Engineer: Which surface of this gammaproteobacterial GIY-YIG domain-containing protein does the antibody Fv cover?

The target is: MNADKPWFIYLLRCADNSLYAGVTTDISRRLLEHNTCNVKGAKYTRVRRPVTLAYAEPANTRQQACQREYQIRKLSKTKKEQLVNSYIKTQL

The starting Fv is: VH: QVQLVQSGAEVKKPGSSVKVSCKASGYDFTGILISWVRQAPGQGLEYLGYIYPRTDYINYNEKFKGRVTITADKSTSTAYMELSSLRSEDTAVYYCARVIYFLTMPLAIDVWGQGTMVTVSS VL: DVVMTQSPLSLPVTLGQPASISCRSSQSLLNDFGVNALNWFQQRPGQSPRRLIYKASNRASGVPDRFSGSGSGTDFTLKISRVEAEDVGVYYCMQGTPESITFGQGTKLEIK

Analyst: It covers a patch of strands and the helices and loops around it, mainly through CDR-H2 and CDR-H3. The structures are modeled, so every effect on binding is a prediction too. Antibody residues are marked VH or VL and numbered sequentially along each chain. Each step is compared with the reference, the best design so far.

Engineer: VH Arg54 forms a salt bridge with target Glu57 and a hydrogen bond with Tyr55, near Arg68. Predict how VH Arg54Lys shifts affinity.

Analyst: Downward; affinity likely drops. No reliable pose emerges. Lysine keeps the charge, so arginine's reach and branched hydrogen-bonding group may be what count.

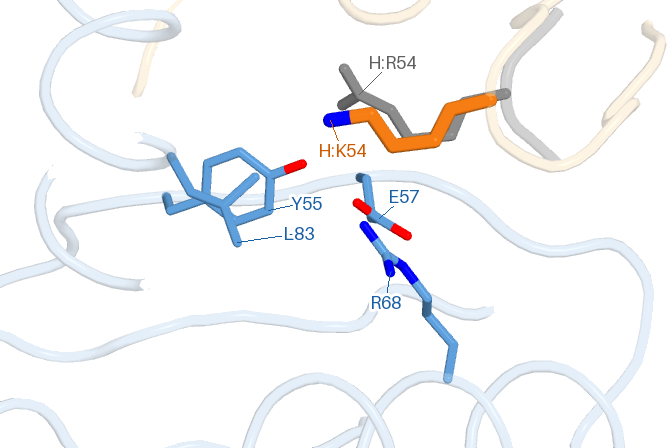
VH Arg54Lys, with the old side chain gray, the new one orange, and target Tyr55, Glu57 and Arg68 blue. The close-ups each come from a single predicted structure, whose polar contacts are dashed; some don't hold up in repeat predictions, and the text doesn't count them.

Engineer: VL Phe33 rests against target Ser28 and Leu31. Which way does affinity move with VL Phe33Ile?

Analyst: Predicted affinity falls, and the binding geometry is uncertain. A flat ring may cover this helix better than a branched side chain.

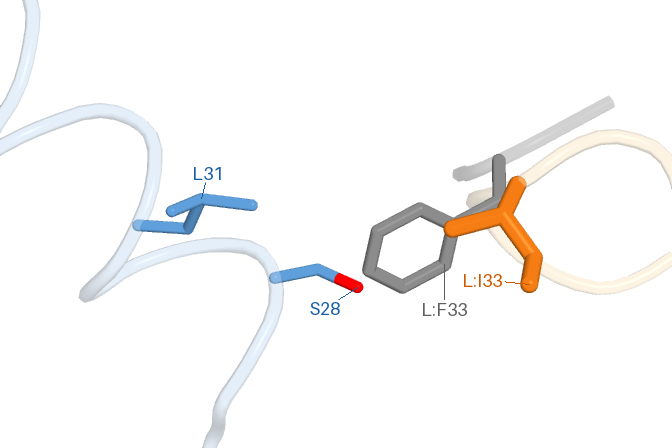
VL Phe33Ile beside target Ser28 and Leu31.

Engineer: VH Tyr52 touches target Glu57 and Pro58. VH Leu103 nestles among target Leu53, Ala54, Tyr87 and Gln91. What do VH Tyr52Arg and Leu103Gly mean for engagement?

Analyst: Probably much weaker engagement, with no dependable pose. Losing either the aromatic ring or the leucine's hydrophobic packing could be responsible.

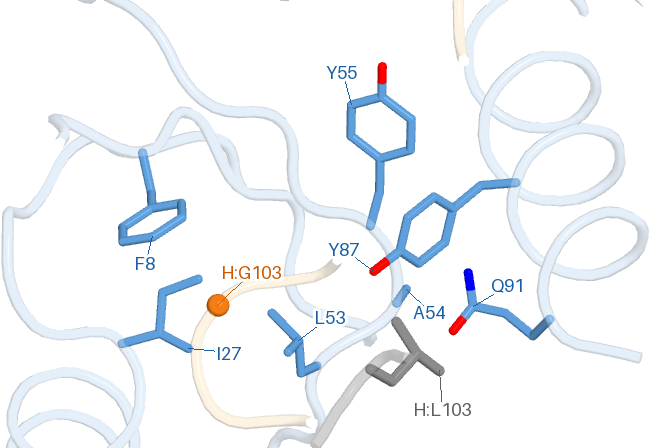
VH Leu103Gly overlaid on the reference pose, near target Leu53, Ala54, Tyr87 and Gln91.

Engineer: VL Asp32 hydrogen-bonds to target Ser28. Would VL Asp32Gln, with VH Leu103Ser at that same hydrophobic patch, mature affinity?

Analyst: No, predicted affinity erodes sharply, and the Fv cannot be placed confidently. Serine is probably too small and polar for the patch, though the glutamine may contribute.

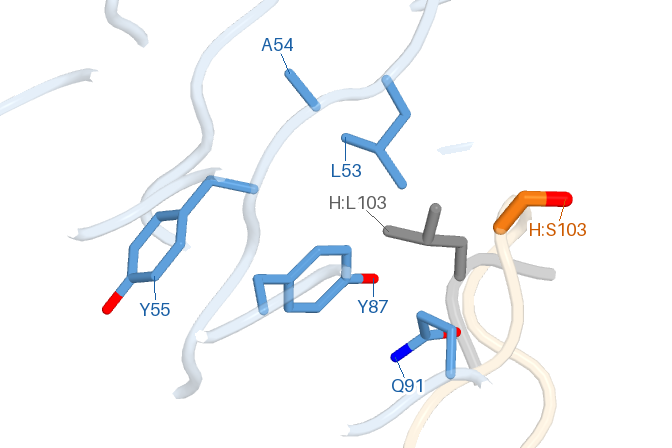
VH Leu103Ser near target Leu53, Ala54, Tyr87 and Gln91.

Engineer: Rate VH Arg54Ser with VL Asp32Glu, which change the partners of target Glu57 and Ser28: helps, hurts, or neutral?

Analyst: The pair hurts predicted binding badly. There is no trustworthy pose, but serine cannot form a salt bridge, which is a plausible cost. The longer acid's share is unknown.

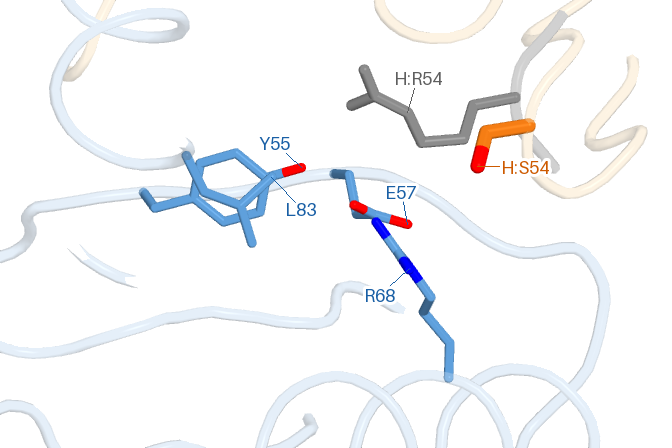
VH Arg54Ser near target Tyr55, Glu57 and Arg68.

Engineer: VH Tyr101 lies against target Ala56 and Tyr87, its backbone bonded to Gln91. VH Ile109 has no stable target contact. Predict the shift with VH Tyr101Leu and Ile109Met.

Analyst: Upward; affinity likely rises greatly, and both edits enter the reference. The VH Leu101 backbone hydrogen-bonds to target Tyr87 as well as Gln91, while VH Met109 stays off the interface. Leucine may let the loop settle better, or methionine may support it indirectly; neither is tested alone.

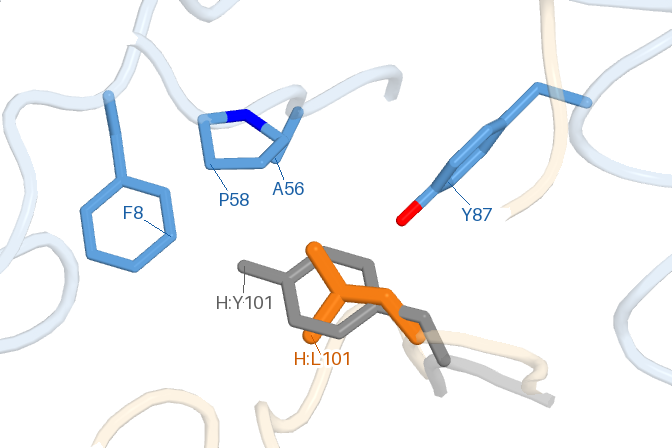
VH Tyr101Leu among target Phe8, Ala56, Pro58 and Tyr87.

Engineer: VH Tyr52 now hydrogen-bonds to target Tyr55 and Glu57, and VH Ile100 touches target Thr90. Where does affinity go with VH Tyr52Phe and Ile100Pro?

Analyst: Steeply downward in the prediction. Both positions keep their packing, but phenylalanine loses the hydrogen bonds, and the backbone bond to target Tyr87 moves from VH Leu101 to VH Leu103. The missing hydroxyl, a loop reshaped by proline, or both could explain it.

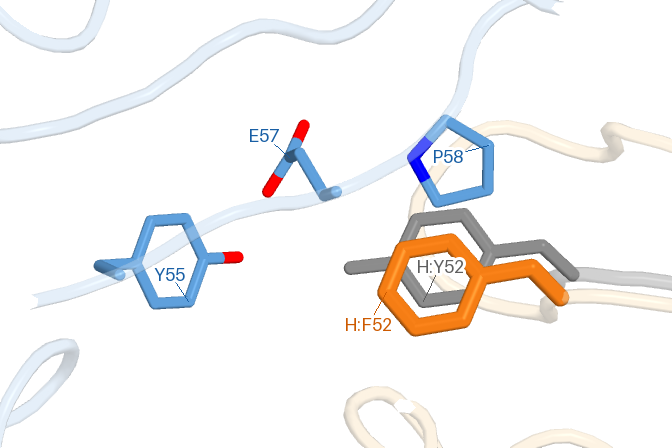
VH Tyr52Phe beside target Tyr55, Glu57 and Pro58.

Engineer: What does VH Ile100Thr alone, at that contact with target Thr90, do to engagement?

Analyst: It probably weakens it greatly, leaving no reliable pose. Threonine is similarly branched but smaller and polar, so hydrophobic bulk may support the contact or the loop's shape.

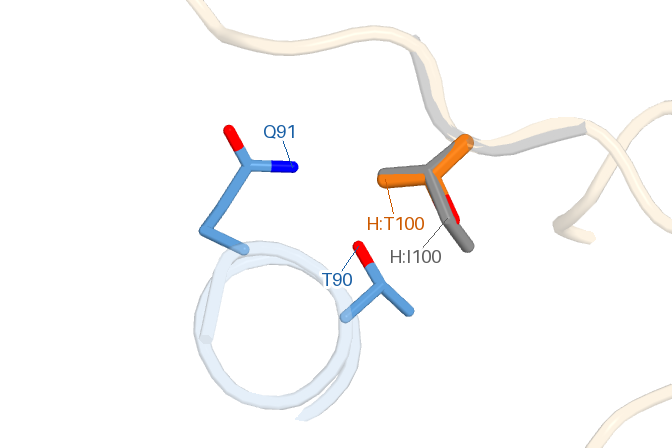
VH Ile100Thr overlaid on the reference pose, near target Thr90 and Gln91.

Engineer: VH Tyr57 covers target Pro6, Pro58, Ala59 and Asn60, while VH Leu103 meets target Leu53 through Tyr55 and Tyr87. Are VH Tyr57Trp and Leu103Asp affinity-maturing?

Analyst: No, they severely erode predicted affinity. Tryptophan also reaches target Asn2, Ala3 and Lys5, but aspartate leaves the strand, touching only Tyr87 and Gln91. A charge at a hydrophobic patch is a likely cost, although tryptophan's extra contacts need not be beneficial.

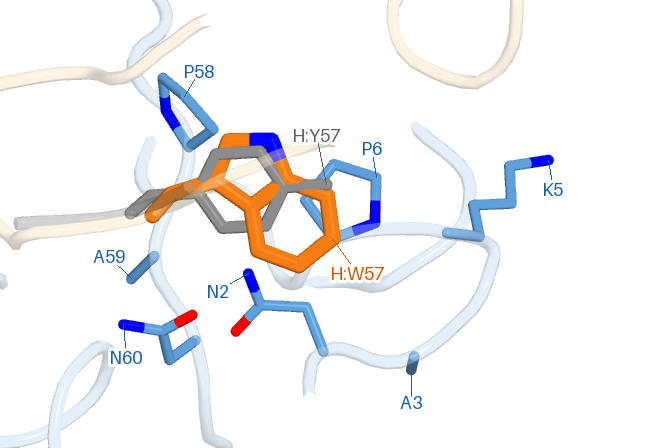
VH Tyr57Trp near target Asn2, Ala3, Lys5, Pro6 and Pro58 through Asn60.

Engineer: VL Phe33 now leans on target Ile27 and Ser28. How do you rate VL Phe33Trp?

Analyst: About neutral for predicted binding, so phenylalanine stays. Tryptophan touches the same residues. Together with the isoleucine result, that suggests a preference for an aromatic face, with room to vary its size.

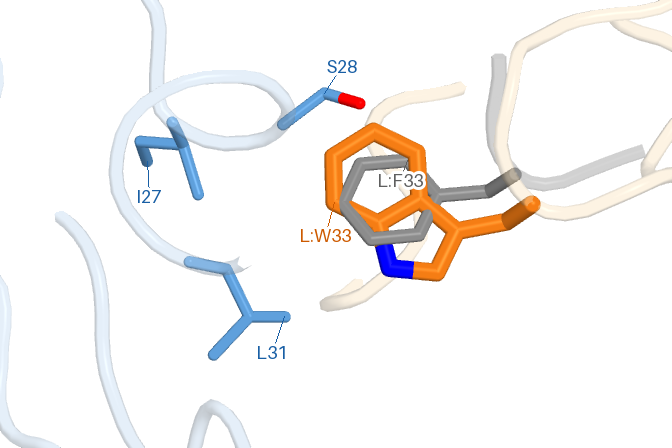
VL Phe33Trp beside target Ile27, Ser28 and Leu31.

Engineer: VH Thr55 hydrogen-bonds to the backbone of target Pro58 and touches Ala59. The VH Asp56 backbone bonds to target Asn60. Predict the shift with VH Thr55Ile and Asp56Asn.

Analyst: Downward; affinity likely drops. Isoleucine keeps target Ala59 and gains packing and a backbone bond with Gln64, but both original hydrogen bonds disappear, and asparagine only grazes Asn60. The new contacts apparently fail to compensate.

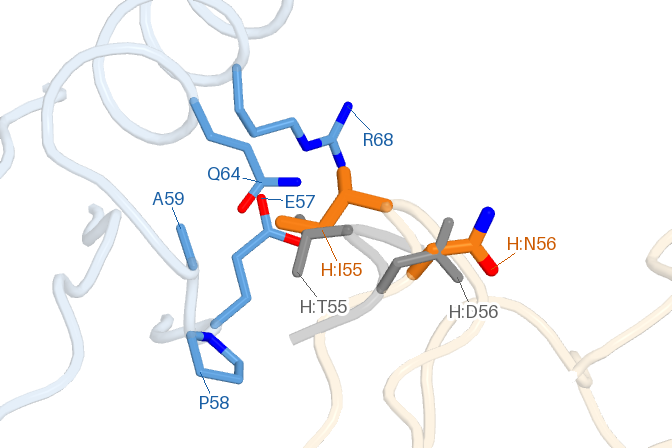
VH Thr55Ile and Asp56Asn near target Pro58, Ala59 and Gln64.

Engineer: VH Leu33 just brushes target Pro58, and VH Phe102 rests on target Gln91. Which way do VH Leu33Ser and Phe102His move affinity?

Analyst: Upward, as modeled, and both join the reference. Histidine hydrogen-bonds to target Gln91, serine makes no lasting contact, and VH Leu101 gains packing on target Ala56. A polar ring may suit glutamine's amide, but the smaller serine could also help the loops settle.

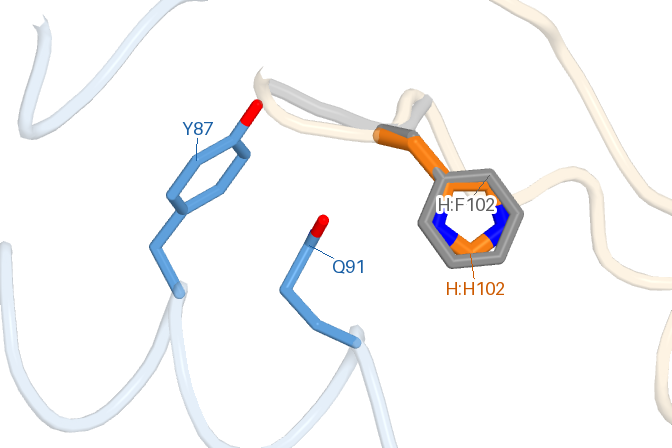
VH Phe102His beside target Tyr87 and Gln91.

Engineer: VH Tyr57 still spans target Pro6 and Pro58 through Asn60. Predict the consequence of VH Tyr57Gln.

Analyst: Probably far weaker engagement, with the pose unresolved. Aromatic rings stack well against prolines, and a flexible amide is likely a poor substitute.

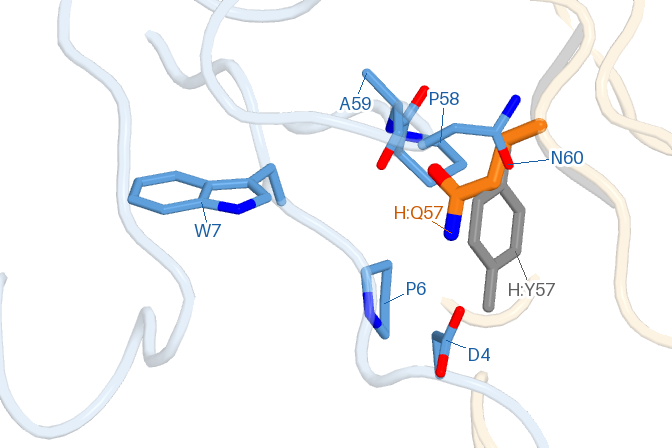
VH Tyr57Gln overlaid on the reference pose, near target Pro6, Pro58, Ala59 and Asn60.

Engineer: VH Ile32 touches target Thr90, and the VH Ile58 backbone bonds to target Asn60. Would VH Ile32Leu with Ile58Pro mature affinity?

Analyst: No, computed affinity erodes heavily, and no convincing pose remains. Proline lacks an amide hydrogen and restricts the backbone, so it may disrupt that bond. Leucine's different shape could matter too.

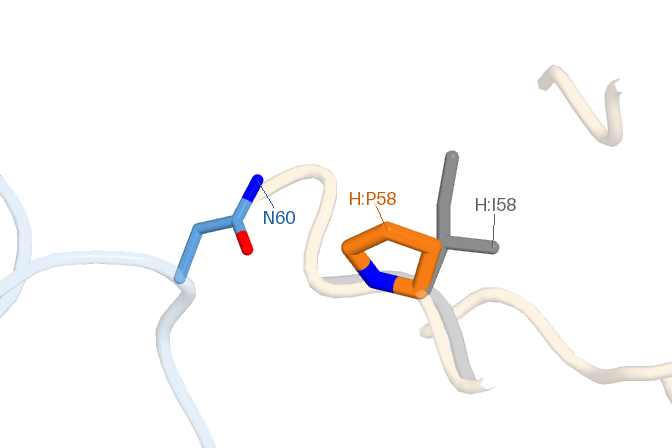
VH Ile58Pro beside target Asn60.

Engineer: VH Tyr52 currently hydrogen-bonds to target Glu57 and lies against it and Pro58. Rate VH Tyr52His.

Analyst: It hurts predicted binding. Histidine keeps the packing but loses the bond, despite added contacts elsewhere. As with phenylalanine, the absence of tyrosine's far-reaching hydroxyl is a plausible cause.

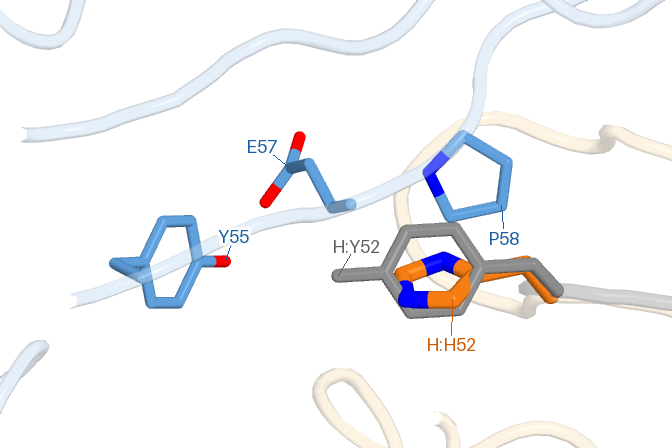
VH Tyr52His beside target Tyr55, Glu57 and Pro58.

Engineer: Predict the shift with VH Ile58Thr, at the backbone contact with target Asn60.

Analyst: Neither direction; affinity likely stays about the same, and isoleucine is retained. The bond survives, suggesting that the backbone matters more here than the side chain.

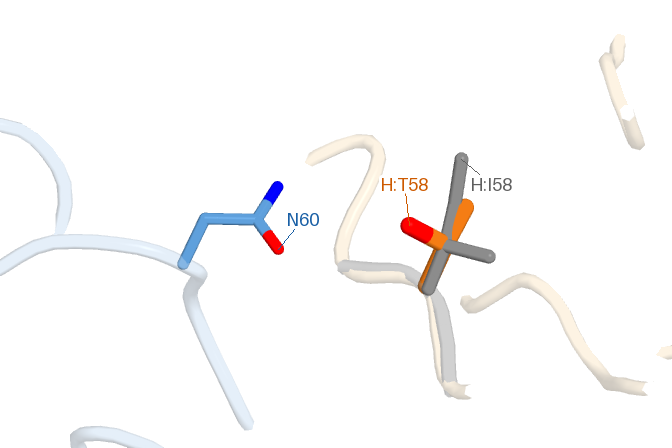
VH Ile58Thr beside target Asn60.

Engineer: VH Pro106 has no persistent target contact. Which way does affinity move with VH Pro106Thr?

Analyst: Predicted affinity rises, and the edit enters the reference. Threonine makes no steady contact either, though VH His102 gains packing against target Gln91. Removing proline may relax CDR-H3, but the contacts do not settle the reason.

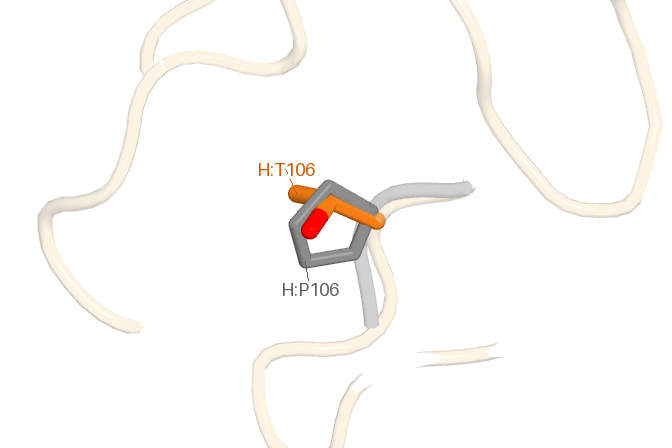
VH Pro106Thr, with no target residue close enough to draw.

Engineer: VH Met105 sits against target Phe8 and Ile27. What does VH Met105Ile mean for engagement?

Analyst: Probably little change, so methionine stays. Isoleucine keeps target Ile27 but loses Phe8, and VH Glu62 comes near the like-charged target Asp4. The contacts do not explain why this is tolerated.

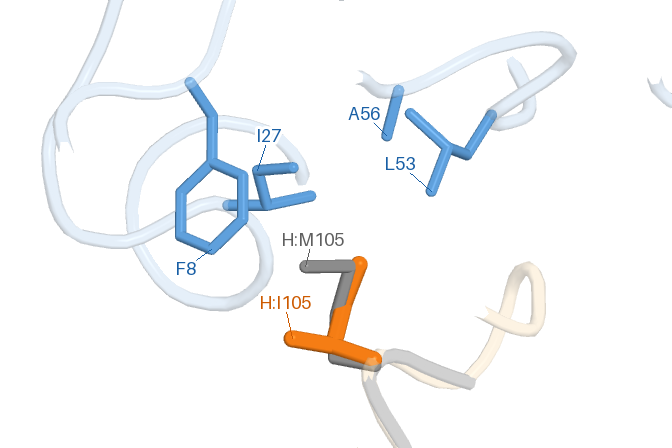
VH Met105Ile near target Phe8, Ile27, Leu53 and Ala56.

Engineer: Which design ranks best overall?

Analyst: The one carrying VH Leu33Ser, Tyr101Leu, Phe102His, Pro106Thr and Ile109Met, with VL unchanged. It is predicted to bind far better than the start, with a confidently modeled interface.

Its sequence is: VH: QVQLVQSGAEVKKPGSSVKVSCKASGYDFTGISISWVRQAPGQGLEYLGYIYPRTDYINYNEKFKGRVTITADKSTSTAYMELSSLRSEDTAVYYCARVILHLTMTLAMDVWGQGTMVTVSS VL: DVVMTQSPLSLPVTLGQPASISCRSSQSLLNDFGVNALNWFQQRPGQSPRRLIYKASNRASGVPDRFSGSGSGTDFTLKISRVEAEDVGVYYCMQGTPESITFGQGTKLEIK

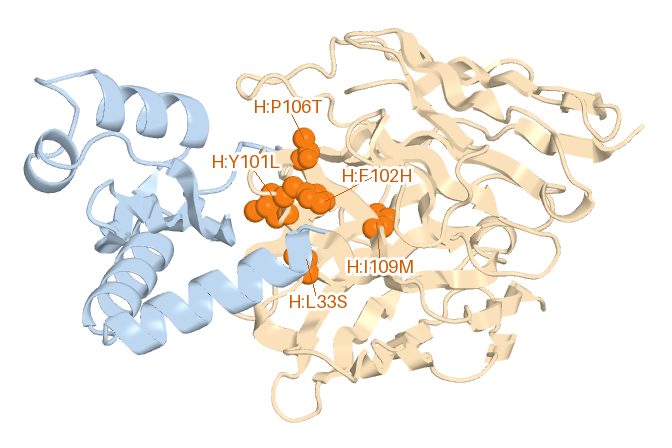
The final complex, with the target pale blue, the binder pale orange, and side chains that differ from the start as orange spheres.

Engineer: What does this target want from a binder?

Analyst: Along the target strand around Glu57 and Pro58, the predictions favor VH Tyr52 with its hydroxyl, VH Arg54 for the salt bridge, and an aromatic VH Tyr57 against the prolines. They also favor preserving the hydrogen bonds from VH Thr55 and the backbones of VH Asp56 and Ile58.

In CDR-H3, they favor hydrophobic VH Ile100 and Leu103, with VH Leu101 and His102 near target Tyr87 and Gln91, and threonine over proline at VH 106. The evidence for VH 101 through 103 comes only from paired edits. VL 33 appears to want an aromatic ring, while VH 58 tolerates threonine and VH 105 isoleucine.

The predictions argue against swapping VH Arg54 even for lysine, or putting a small polar residue at VH 100. With less certainty, because the edits are paired, they also disfavor tiny or charged residues at VH 103 and proline at VH 58 or 100.